# Design review: a minibinder for UPF0398 protein GMB86_13035

The target is GMB86_13035, a UPF0398 protein from Bacillales; the sequence used may represent one domain of it.

Target sequence: MQVFLITGYKPHELGIFSEKHEGIRVIKHCIRSQILQLVEEGVQWFIISGQLGVEIWAAEEILTLKEEGYEMKLAVLPPFYEQEERWSETMKETYQRILSEADFTDFISKRPYQSPLQLKQKNDFLVDKSDGILLLYDTEQPGTPKYYLQAANIKNKRGHYPIRFITRYDIESAAEELREQDPNYWTQG

Starting binder, 65 residues: QSLEDMSKEDLRKFAESYAKRPGANPVFYQRLKDYLEGKIKTYKKFLKSLTYDELEYLMWAAEEQ

Computed backbone of the complex, before any changes:
Amino acid sequence: MQVFLITGYKPHELGIFSEKHEGIRVIKHCIRSQILQLVEEGVQWFIISGQLGVEIWAAEEILTLKEEGYEMKLAVLPPFYEQEERWSETMKETYQRILSEADFTDFISKRPYQSPLQLKQKNDFLVDKSDGILLLYDTEQPGTPKYYLQAANIKNKRGHYPIRFITRYDIESAAEELREQDPNYWTQG
Amino acid sequence: QSLEDMSKEDLRKFAESYAKRPGANPVFYQRLKDYLEGKIKTYKKFLKSLTYDELEYLMWAAEEQ
């Protein structure tokens, strides 16, 4: 059974502050493409922590793909209770819907937030429980996904742990694809 | 260094670097300024005002210094 962790930047690390930001659609298109490739390669489960940004966007794509008839399962393993407590009302609703529609949900720490160590433990736990990672991260734009990359590199040195990057070039390619699919593309030149 | 050990001086340096980032989060930045200017009285209260995503980001930044 193959299980892939999906993660990457938080929205603010991408300069995204609105759910209506055009970049989200581009990122989701790219994530969808990578998920389908991984399913073709034999991946059956995708794991996220439920963190805002790439993980939530990936979960939305997974749920849509499942509705379209694709075979895959979603596990959501949040770090602790109430991680969403300070998010906007809209994001809380999205998170709760994803939890309710996931095939498996369990909390890594069965308690509320107590210390930043719980966040580091989340990163290590998710890498430990997966067979590979799909990571939206660019080392030239450093940020919190470095924690996942560090854990993944360590695991890969001790065994086999594939690291699949979504890079800036992948995002640019997805943006071009979406422009070509736009019904108005022909009339705009 | 750990997140709990950041001084106001460490946070001022972080804030100066953060403000230069393309797409700096204005809400997070304003809360950071509020703490540095004394509008938020304690570091503990400042940290409690952040989402856990923002806490993880600040934790990462602290360790990179």
């Amino acid at each position: 059974m193959q299980v892939f962790l999906i993660t990457g930047y938080k929205p603010h690390e991408l300069g995204i502050f609105s759910e209506k930001h055009e970049g989200i659609r581009v990122i989701k298109h790219c994530i969808r493409s990578q998920i389908l490739q991984l399913v073709e390669e034999g991946v059956q489960w995708f794991i996220i922590s439920g963190q805002l940004g790439v993980e939530i966007w990936a979960a939305e794509e997974i749920l849509t793909l499942k509705e379209e008839g694709y075979e895959m399962k979603l596990a959501v393993l949040p770090p602790f209770y109430e991680q969403e407590e300070r998010w906007s009302e809209t994001m809380k609703e999205t998170y709760q819907r994803i939890l309710s529609e996931a095939d498996f949900t369990d909390f890594i720490s069965k308690r509320p937030y107590q210390s930043p160590l719980q966040l580091k433990q989340k990163n290590d736990f998710l890498v430990d429980k997966s067979d590979g990672i799909l990571l939206l991260y660019d080392t030239e734009q450093p940020g919190t996904p470095k924690y996942y990359l560090q854990a993944a590199n360590i695991k890969n040195k001790r065994g086999h742990y594939p690291i699949r990057f979504i890079t800036r070039y992948d995002i640019e390619s997805a943006a071009e694809e979406l422009r070509e699919q736009d019904p108005n593309y022909w009339t705009q030149g | 260094q750990s997140l709990e050990d950041m001084s106001k001086e460490d946070l001022r340096k972080f804030a100066e670097s953060y403000a230069k980032r393309p797409g700096a989060n204005p809400v997070f930045y304003q809360r950071l300024k509020d703490y540095l200017e004394g509008k938020i009285k304690t570091y503990k209260k400042f940290l409690k005002s952040l989402t856990y995503d923002e806490l993880e980001y600040l934790m990462w930044a602290a360790e990179e210094q």

The site combines aromatic and charged surfaces. Target F80, Q83, E85, R86, W87 and Y113 receive the start of binder helix 4 and the residues leading into it. The helix continues past target K10, K122 and K120 to the segment from P142 to Y147, while target H12 and F17 meet the binder around N25 and P26. All structures and binding effects here are model predictions, and experiments might show something different.

Each variant is made from the baseline, the best design so far, and compared with it. The starting binder is the first baseline.

## 1. L3I+S49W+Y52L

Swapped into the baseline, L3I+S49W+Y52L severely impairs predicted binding. Binder L3 and S49 only graze the target, whereas Y52 lies against target F80, Q83, E85, R86 and Y113 and hydrogen-bonds to E85. The variant cannot be placed reliably on the target. Losing the tyrosine is the likeliest cause, although this combination does not isolate it.

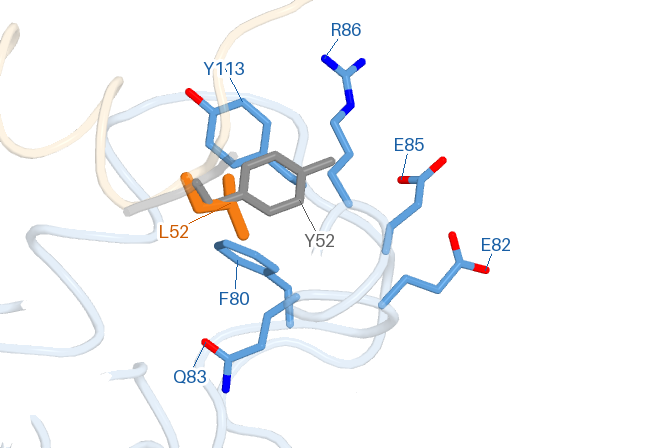
Binder Y52L, with the old side chain in gray, the new one in orange, and target residues including F80, E85 and Y113 in blue. In every panel, a dashed line is a polar contact in that particular model; the text follows the consensus of the predictions, so the two can differ.

## 2. G23A+Y57F+W60Y

If you make G23A+Y57F+W60Y, predicted binding stays about the same, and the baseline stands. Binder position 23 remains peripheral, and F57 keeps the packing against target H12 and T144 but loses E13. Binder Y60 gives up target P142, G143 and T144, stays against Y147 and hydrogen-bonds to N123, which binder E56 releases. Keeping both positions aromatic may preserve enough of the interface.

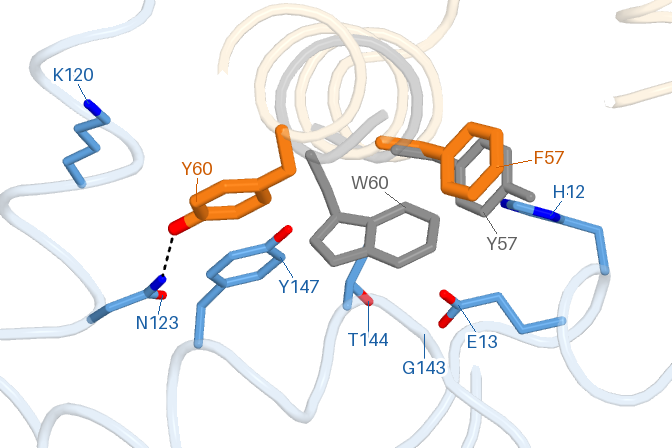
Binder W60Y and Y57F with target H12, E13, N123, T144 and Y147.

## 3. S2E

Introduced into this binder, S2E is neutral for predicted binding and is not kept. Neither side chain makes a lasting target contact from this N-terminal position. Elsewhere, binder N25 loses its packing against target H12 at no apparent cost.

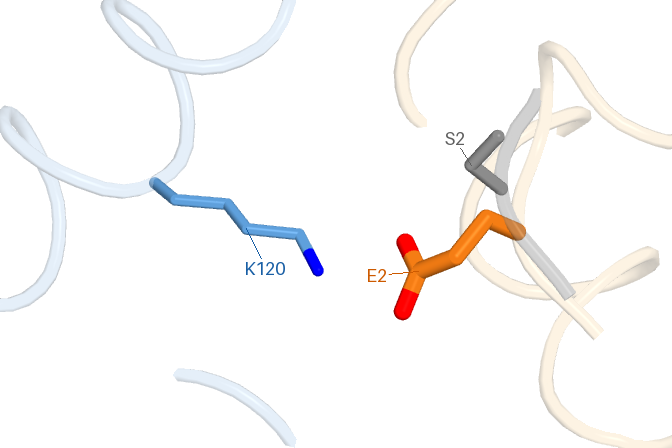
Binder S2E with target K120.

## 4. Y52N

Placed in the baseline, Y52N sharply weakens modelled binding, leaving no dependable bound arrangement. Asparagine can form hydrogen bonds, but it is much shorter than tyrosine and has no ring to lay against target F80 and Y113. This single mutation shows how heavily the model relies on binder Y52.

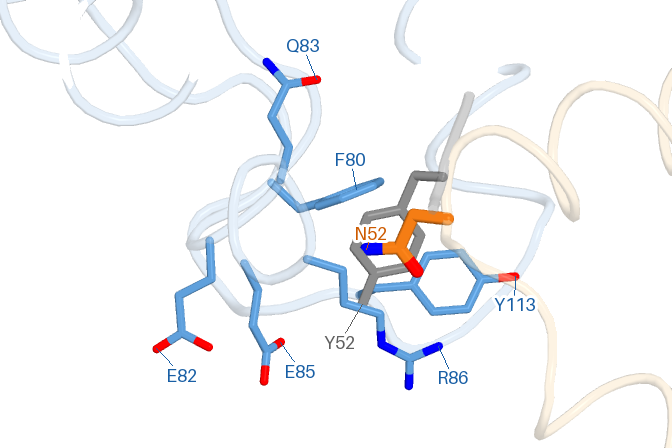
Binder Y52N with target F80, Q83, E85, R86 and Y113.

## 5. W60L

If you make W60L, predicted binding goes down, so the tryptophan stays. From helix 4, it covers target P142, G143, T144 and Y147. Leucine retains G143 and Y147 and reaches K146, but leaves P142 and T144. The backbone hydrogen bond to target Y147 survives, which suggests that the cost lies in losing the broad aromatic surface.

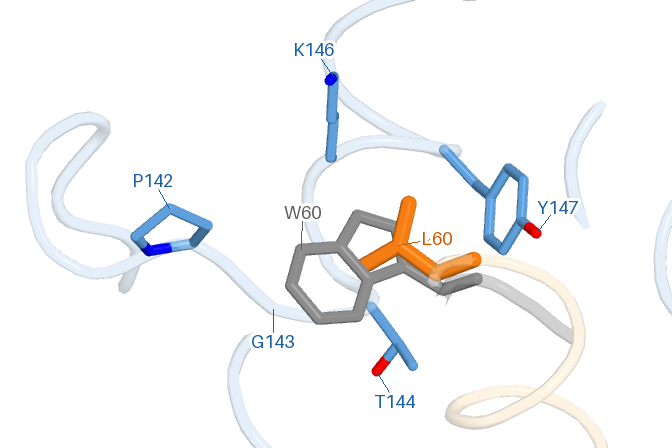
Binder W60L with target P142, G143, T144, K146 and Y147.

## 6. L3I+L32M+Y57K

Introduced together, L3I+L32M+Y57K is a major setback for predicted binding, and no reliable complex emerges. Binder L3 and L32 have little or no target contact, while Y57 rests against target H12, E13 and T144. Lysine removes that ring and may be repelled by nearby target K10, though the other mutations could contribute.

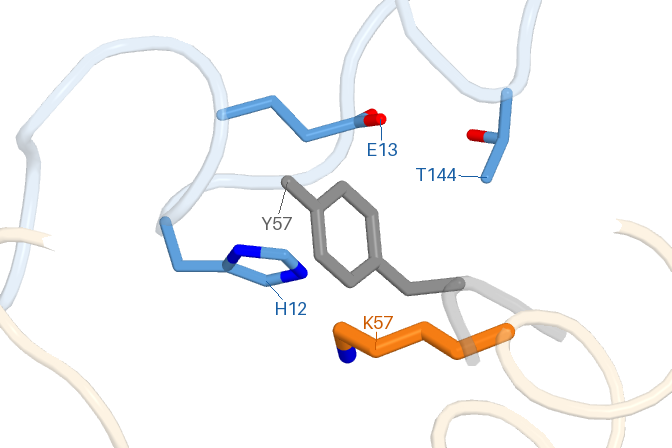
Binder Y57K with target H12, E13 and T144.

## 7. K48Q+Y52L+D53W

Swapped into the baseline, K48Q+Y52L+D53W greatly impairs computed binding, and the binder's placement becomes uncertain. Binder K48 holds target R86 through its backbone, as glutamine also could. The other mutations look more damaging: the Y52 ring goes, and a bulky, uncharged tryptophan replaces the aspartate that pairs with target K10 and hydrogen-bonds to W87. Their shares cannot be separated.

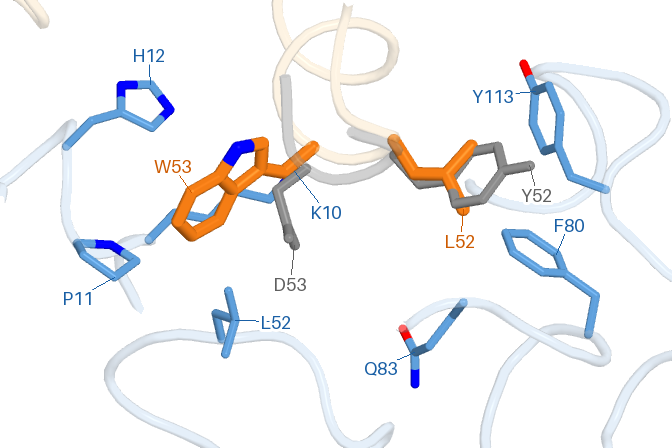
Binder Y52L and D53W with target K10, H12, F80, Q83 and Y113.

## 8. N25D

If you make N25D, predicted binding goes up, and this variant becomes the baseline. The residue sits in the loop before helix 2 and touches target H12 and F17 both before and after. Aspartate adds a negative charge with almost no change in shape, but the contacts do not explain the gain.

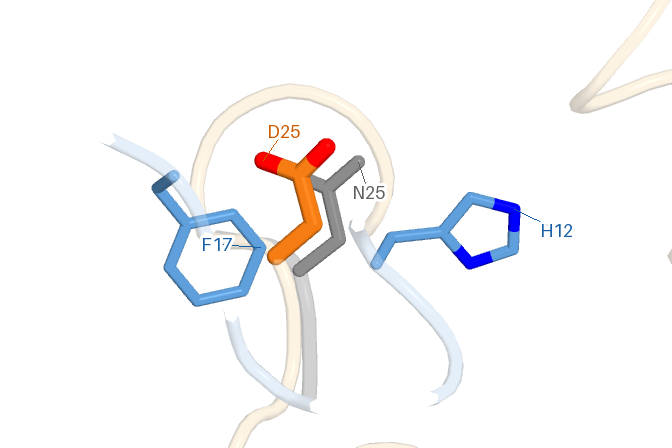
Binder N25D with target H12 and F17.

## 9. L50F

Introduced into the new baseline, L50F is a neutral change for modelled binding and is not carried forward. This loop residue hydrogen-bonds to target R86 through its backbone in both versions, and the added ring finds no target contact of its own.

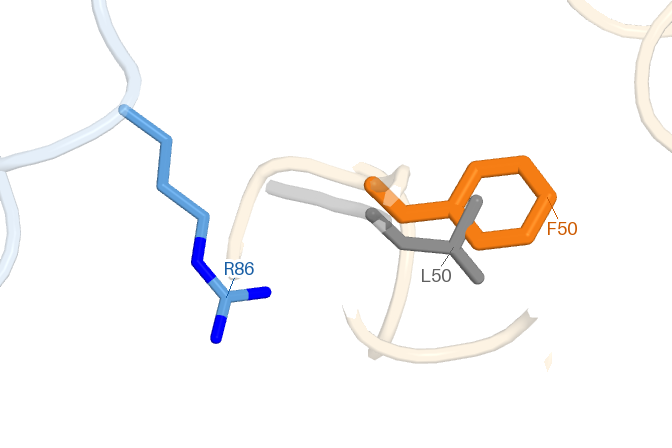
Binder L50F with target R86.

## 10. L32M+Y57E+E64D

Applied to the baseline, L32M+Y57E+E64D impairs predicted binding. Binder M32 stays out of the interface, and D64 keeps the salt bridge to target K146 while adding a hydrogen bond to Y147. Binder E57 hydrogen-bonds to target H12 but brings its negative charge close to E13. That repulsion is a plausible cost, as are the contacts lost between binder T51 and target W87 and between binder Y52 and target R86.

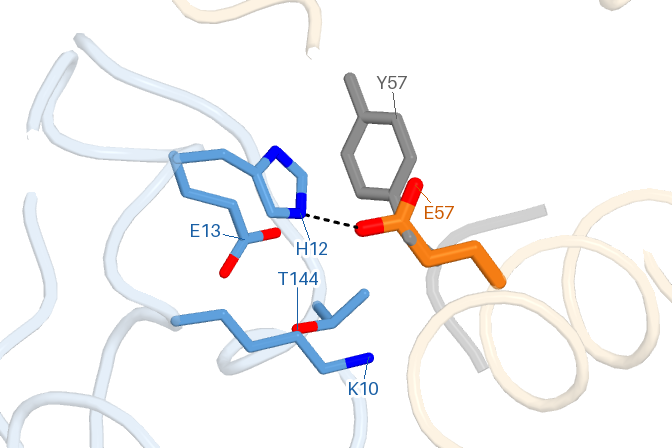
Binder Y57E with target K10, H12, E13 and T144.

## 11. R21H+K48Y+D53E

If you make R21H+K48Y+D53E, expected binding falls. Binder H21 loses the arginine's hydrogen bond to the backbone of target E13, while Y48 preserves the backbone link to target R86. The longer E53 reaches target Q51, L52 and W87 but no longer forms a salt bridge with K10. The extra packing apparently fails to offset the lost polar contacts, though no single mutation can be blamed.

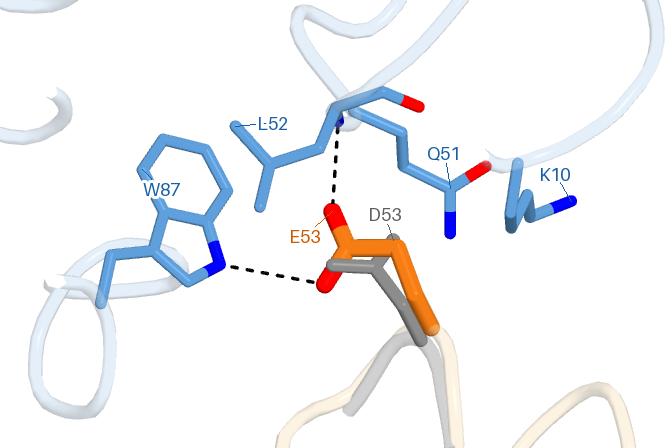
Binder D53E with target K10, Q51, L52 and W87.

## 12. T51Y

Introduced alone, T51Y is a large setback for predicted binding. Binder T51 fits against target R86 and W87 just before helix 4. With tyrosine there, the model finds no convincing complex, probably because the ring is too large for this close approach. Threonine also often caps the start of a helix, a role that may be lost.

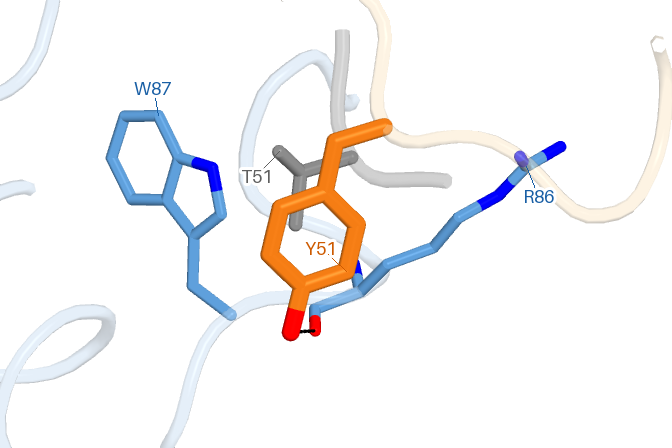
Binder T51Y with target R86 and W87.

## 13. Y52D

Swapped into the baseline, Y52D drastically weakens computed binding and leaves the bound position unresolved. In this baseline, the tyrosine adds hydrogen bonds with target E85 and R86 to its packing. Aspartate cannot fill the same space, and its charge may also be unwelcome near target E82 and E85.

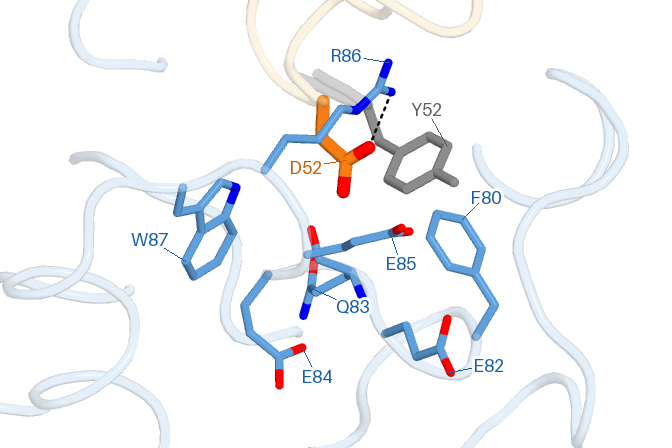
Binder Y52D with target F80, E82, E84, E85 and R86.

## 14. E4D+R21K+L55F

If you make E4D+R21K+L55F, predicted binding drops steeply. In the baseline, binder E4 has no stable target contact, R21 hydrogen-bonds to the backbone of target E13, and L55 brushes target Y113. Phenylalanine might crowd that surface, or lysine might fail to replace the arginine's bond. Without a trustworthy complex, the cause remains open.

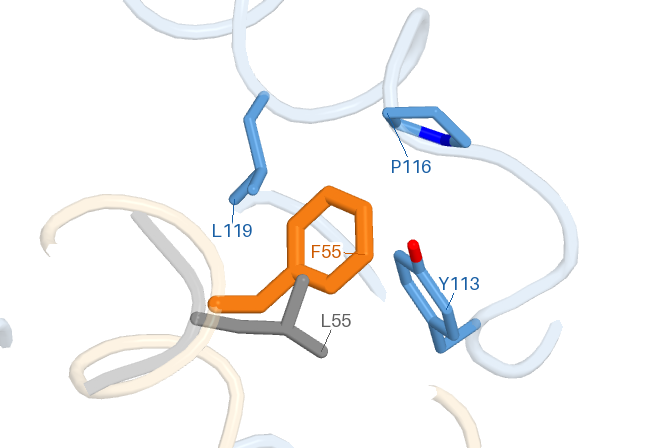
Binder L55F with target Y113, P116 and L119.

## 15. W60S

Introduced into this binder, W60S is a setback for modelled binding. Serine still touches target Y147, and its backbone hydrogen-bonds to K146 and Y147, but the tryptophan's contacts with target P142, G143 and T144 disappear. Binder M59 also loses target Y147. As with leucine, a smaller, nonaromatic side chain seems to cover this patch poorly.

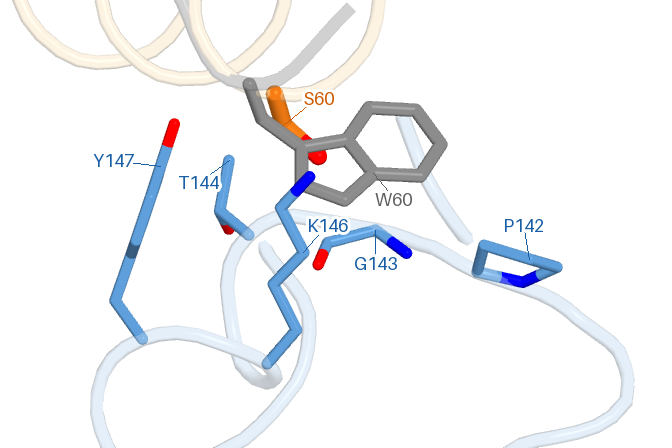
Binder W60S with target P142, G143, T144, K146 and Y147.

## 16. S2E+G23S+A24P

Added to the baseline, S2E+G23S+A24P boosts predicted binding, and all three mutations are carried forward with N25D. Binder S23 settles against target F17, which glycine only skims. Position 24 stays at the edge of F17, and binder E2 has no persistent partner. Replacing glycine and adding proline may stiffen the loop in a useful shape. S2E alone is neutral in variant 3, which points toward the loop mutations without distinguishing between them.

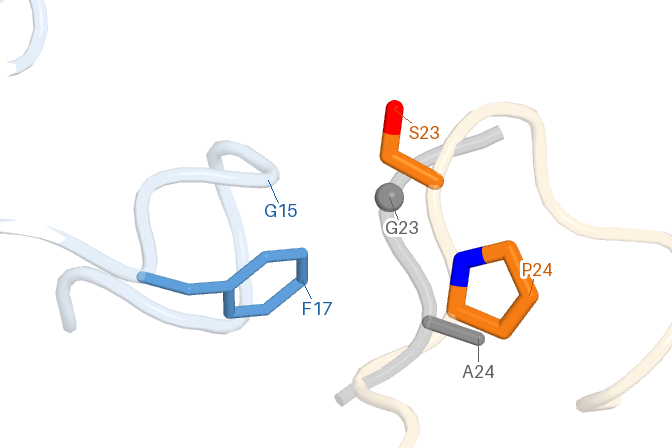
Binder G23S and A24P with target G15 and F17.

## 17. E64D

If you make E64D alone, predicted binding stays put, and so does the baseline. Either acid forms a salt bridge with target K146 from the end of helix 4, so side-chain length appears to matter little here.

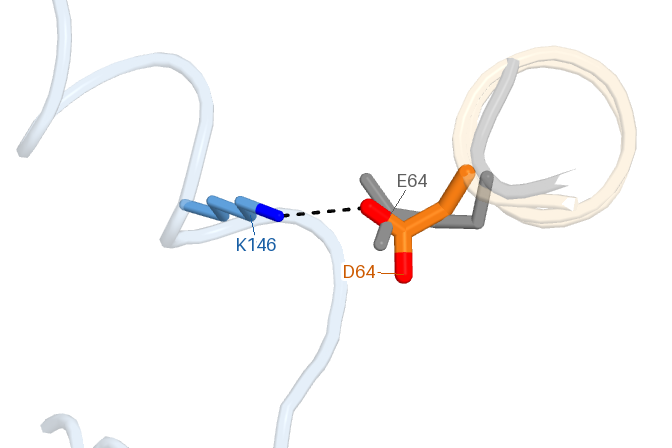
Binder E64D with target K146.

## 18. F28A+Y57D+E64D

Introduced together, F28A+Y57D+E64D improves predicted binding and becomes the baseline. Binder D57 trades the tyrosine's packing for a salt bridge with target K10 and a hydrogen bond to H12, while binder D53 gives up its own bridge to K10. Being shorter than the glutamate of variant 10, aspartate may avoid repulsion from target E13.

Binder D64 keeps target K146 and adds Y147, and position 28 has no lasting target contact in either form. The loop contacts also shift: binder P22 meets target P142, binder R21 hydrogen-bonds to target Y147 while nearing the like-charged K146, and binder D25 leaves target F17. E64D alone is neutral, and the effects of Y57D and F28A cannot be separated.

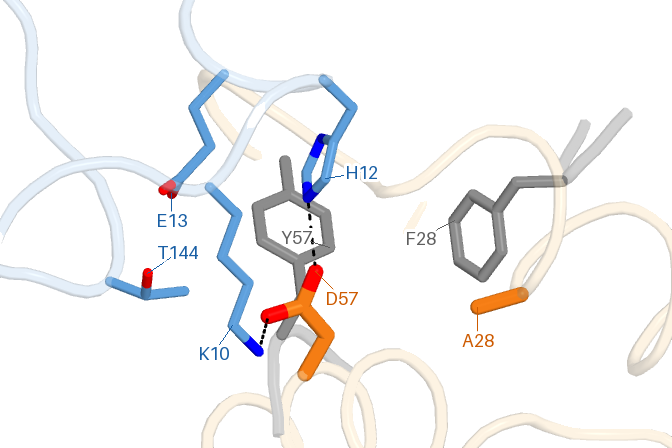
Binder Y57D and F28A with target K10, H12, E13 and T144.

## The resulting design

The best design is variant 18, which carries S2E+G23S+A24P+N25D+F28A+Y57D+E64D. It is predicted to bind far better than the starting binder, with a confidently modelled interface in which binder E2 also forms a salt bridge with target K120.

Final sequence: QELEDMSKEDLRKFAESYAKRPSPDPVAYQRLKDYLEGKIKTYKKFLKSLTYDELEDLMWAAEDQ

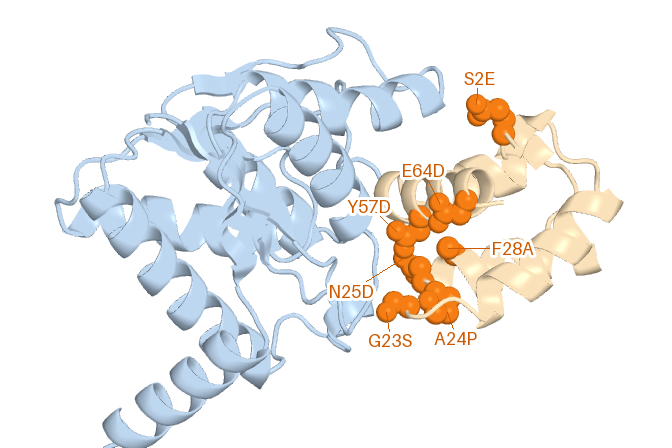
The whole final complex, with the target in pale blue, the binder in pale orange and the side chains that differ from the start as orange spheres.

## What this target wants from a binder

The predictions favor an interface built on helix 4, with tyrosine at binder position 52 against target F80, Q83, E85, R86 and Y113, and a compact threonine just before it. Position 60 does best with a large aromatic side chain against target Y147: tyrosine is tolerated in one combination, while leucine and serine fall short of tryptophan. Binder L55 and M59 supply further hydrophobic packing, though neither is tested alone.

The favored design meets the target's lysines with acids. Binder E56 pairs with target K10 and K122, binder D57 with target K10, and binder E63 with target K120, while either acid at position 64 serves target K146. The values of E56 and E63 are inferred from contacts only, and D57 is favored as part of a combination. In the loop near target H12 and F17, the predictions favor binder D25, with S23 and P24 taken together.

The clearest things to avoid are replacing binder Y52 with a smaller, nonaromatic residue and putting a bulky ring at position 51. With less certainty, because they appear only in combinations, the predictions also disfavor lysine or glutamate at 57, larger replacements for D53, phenylalanine at 55 and the loss of R21.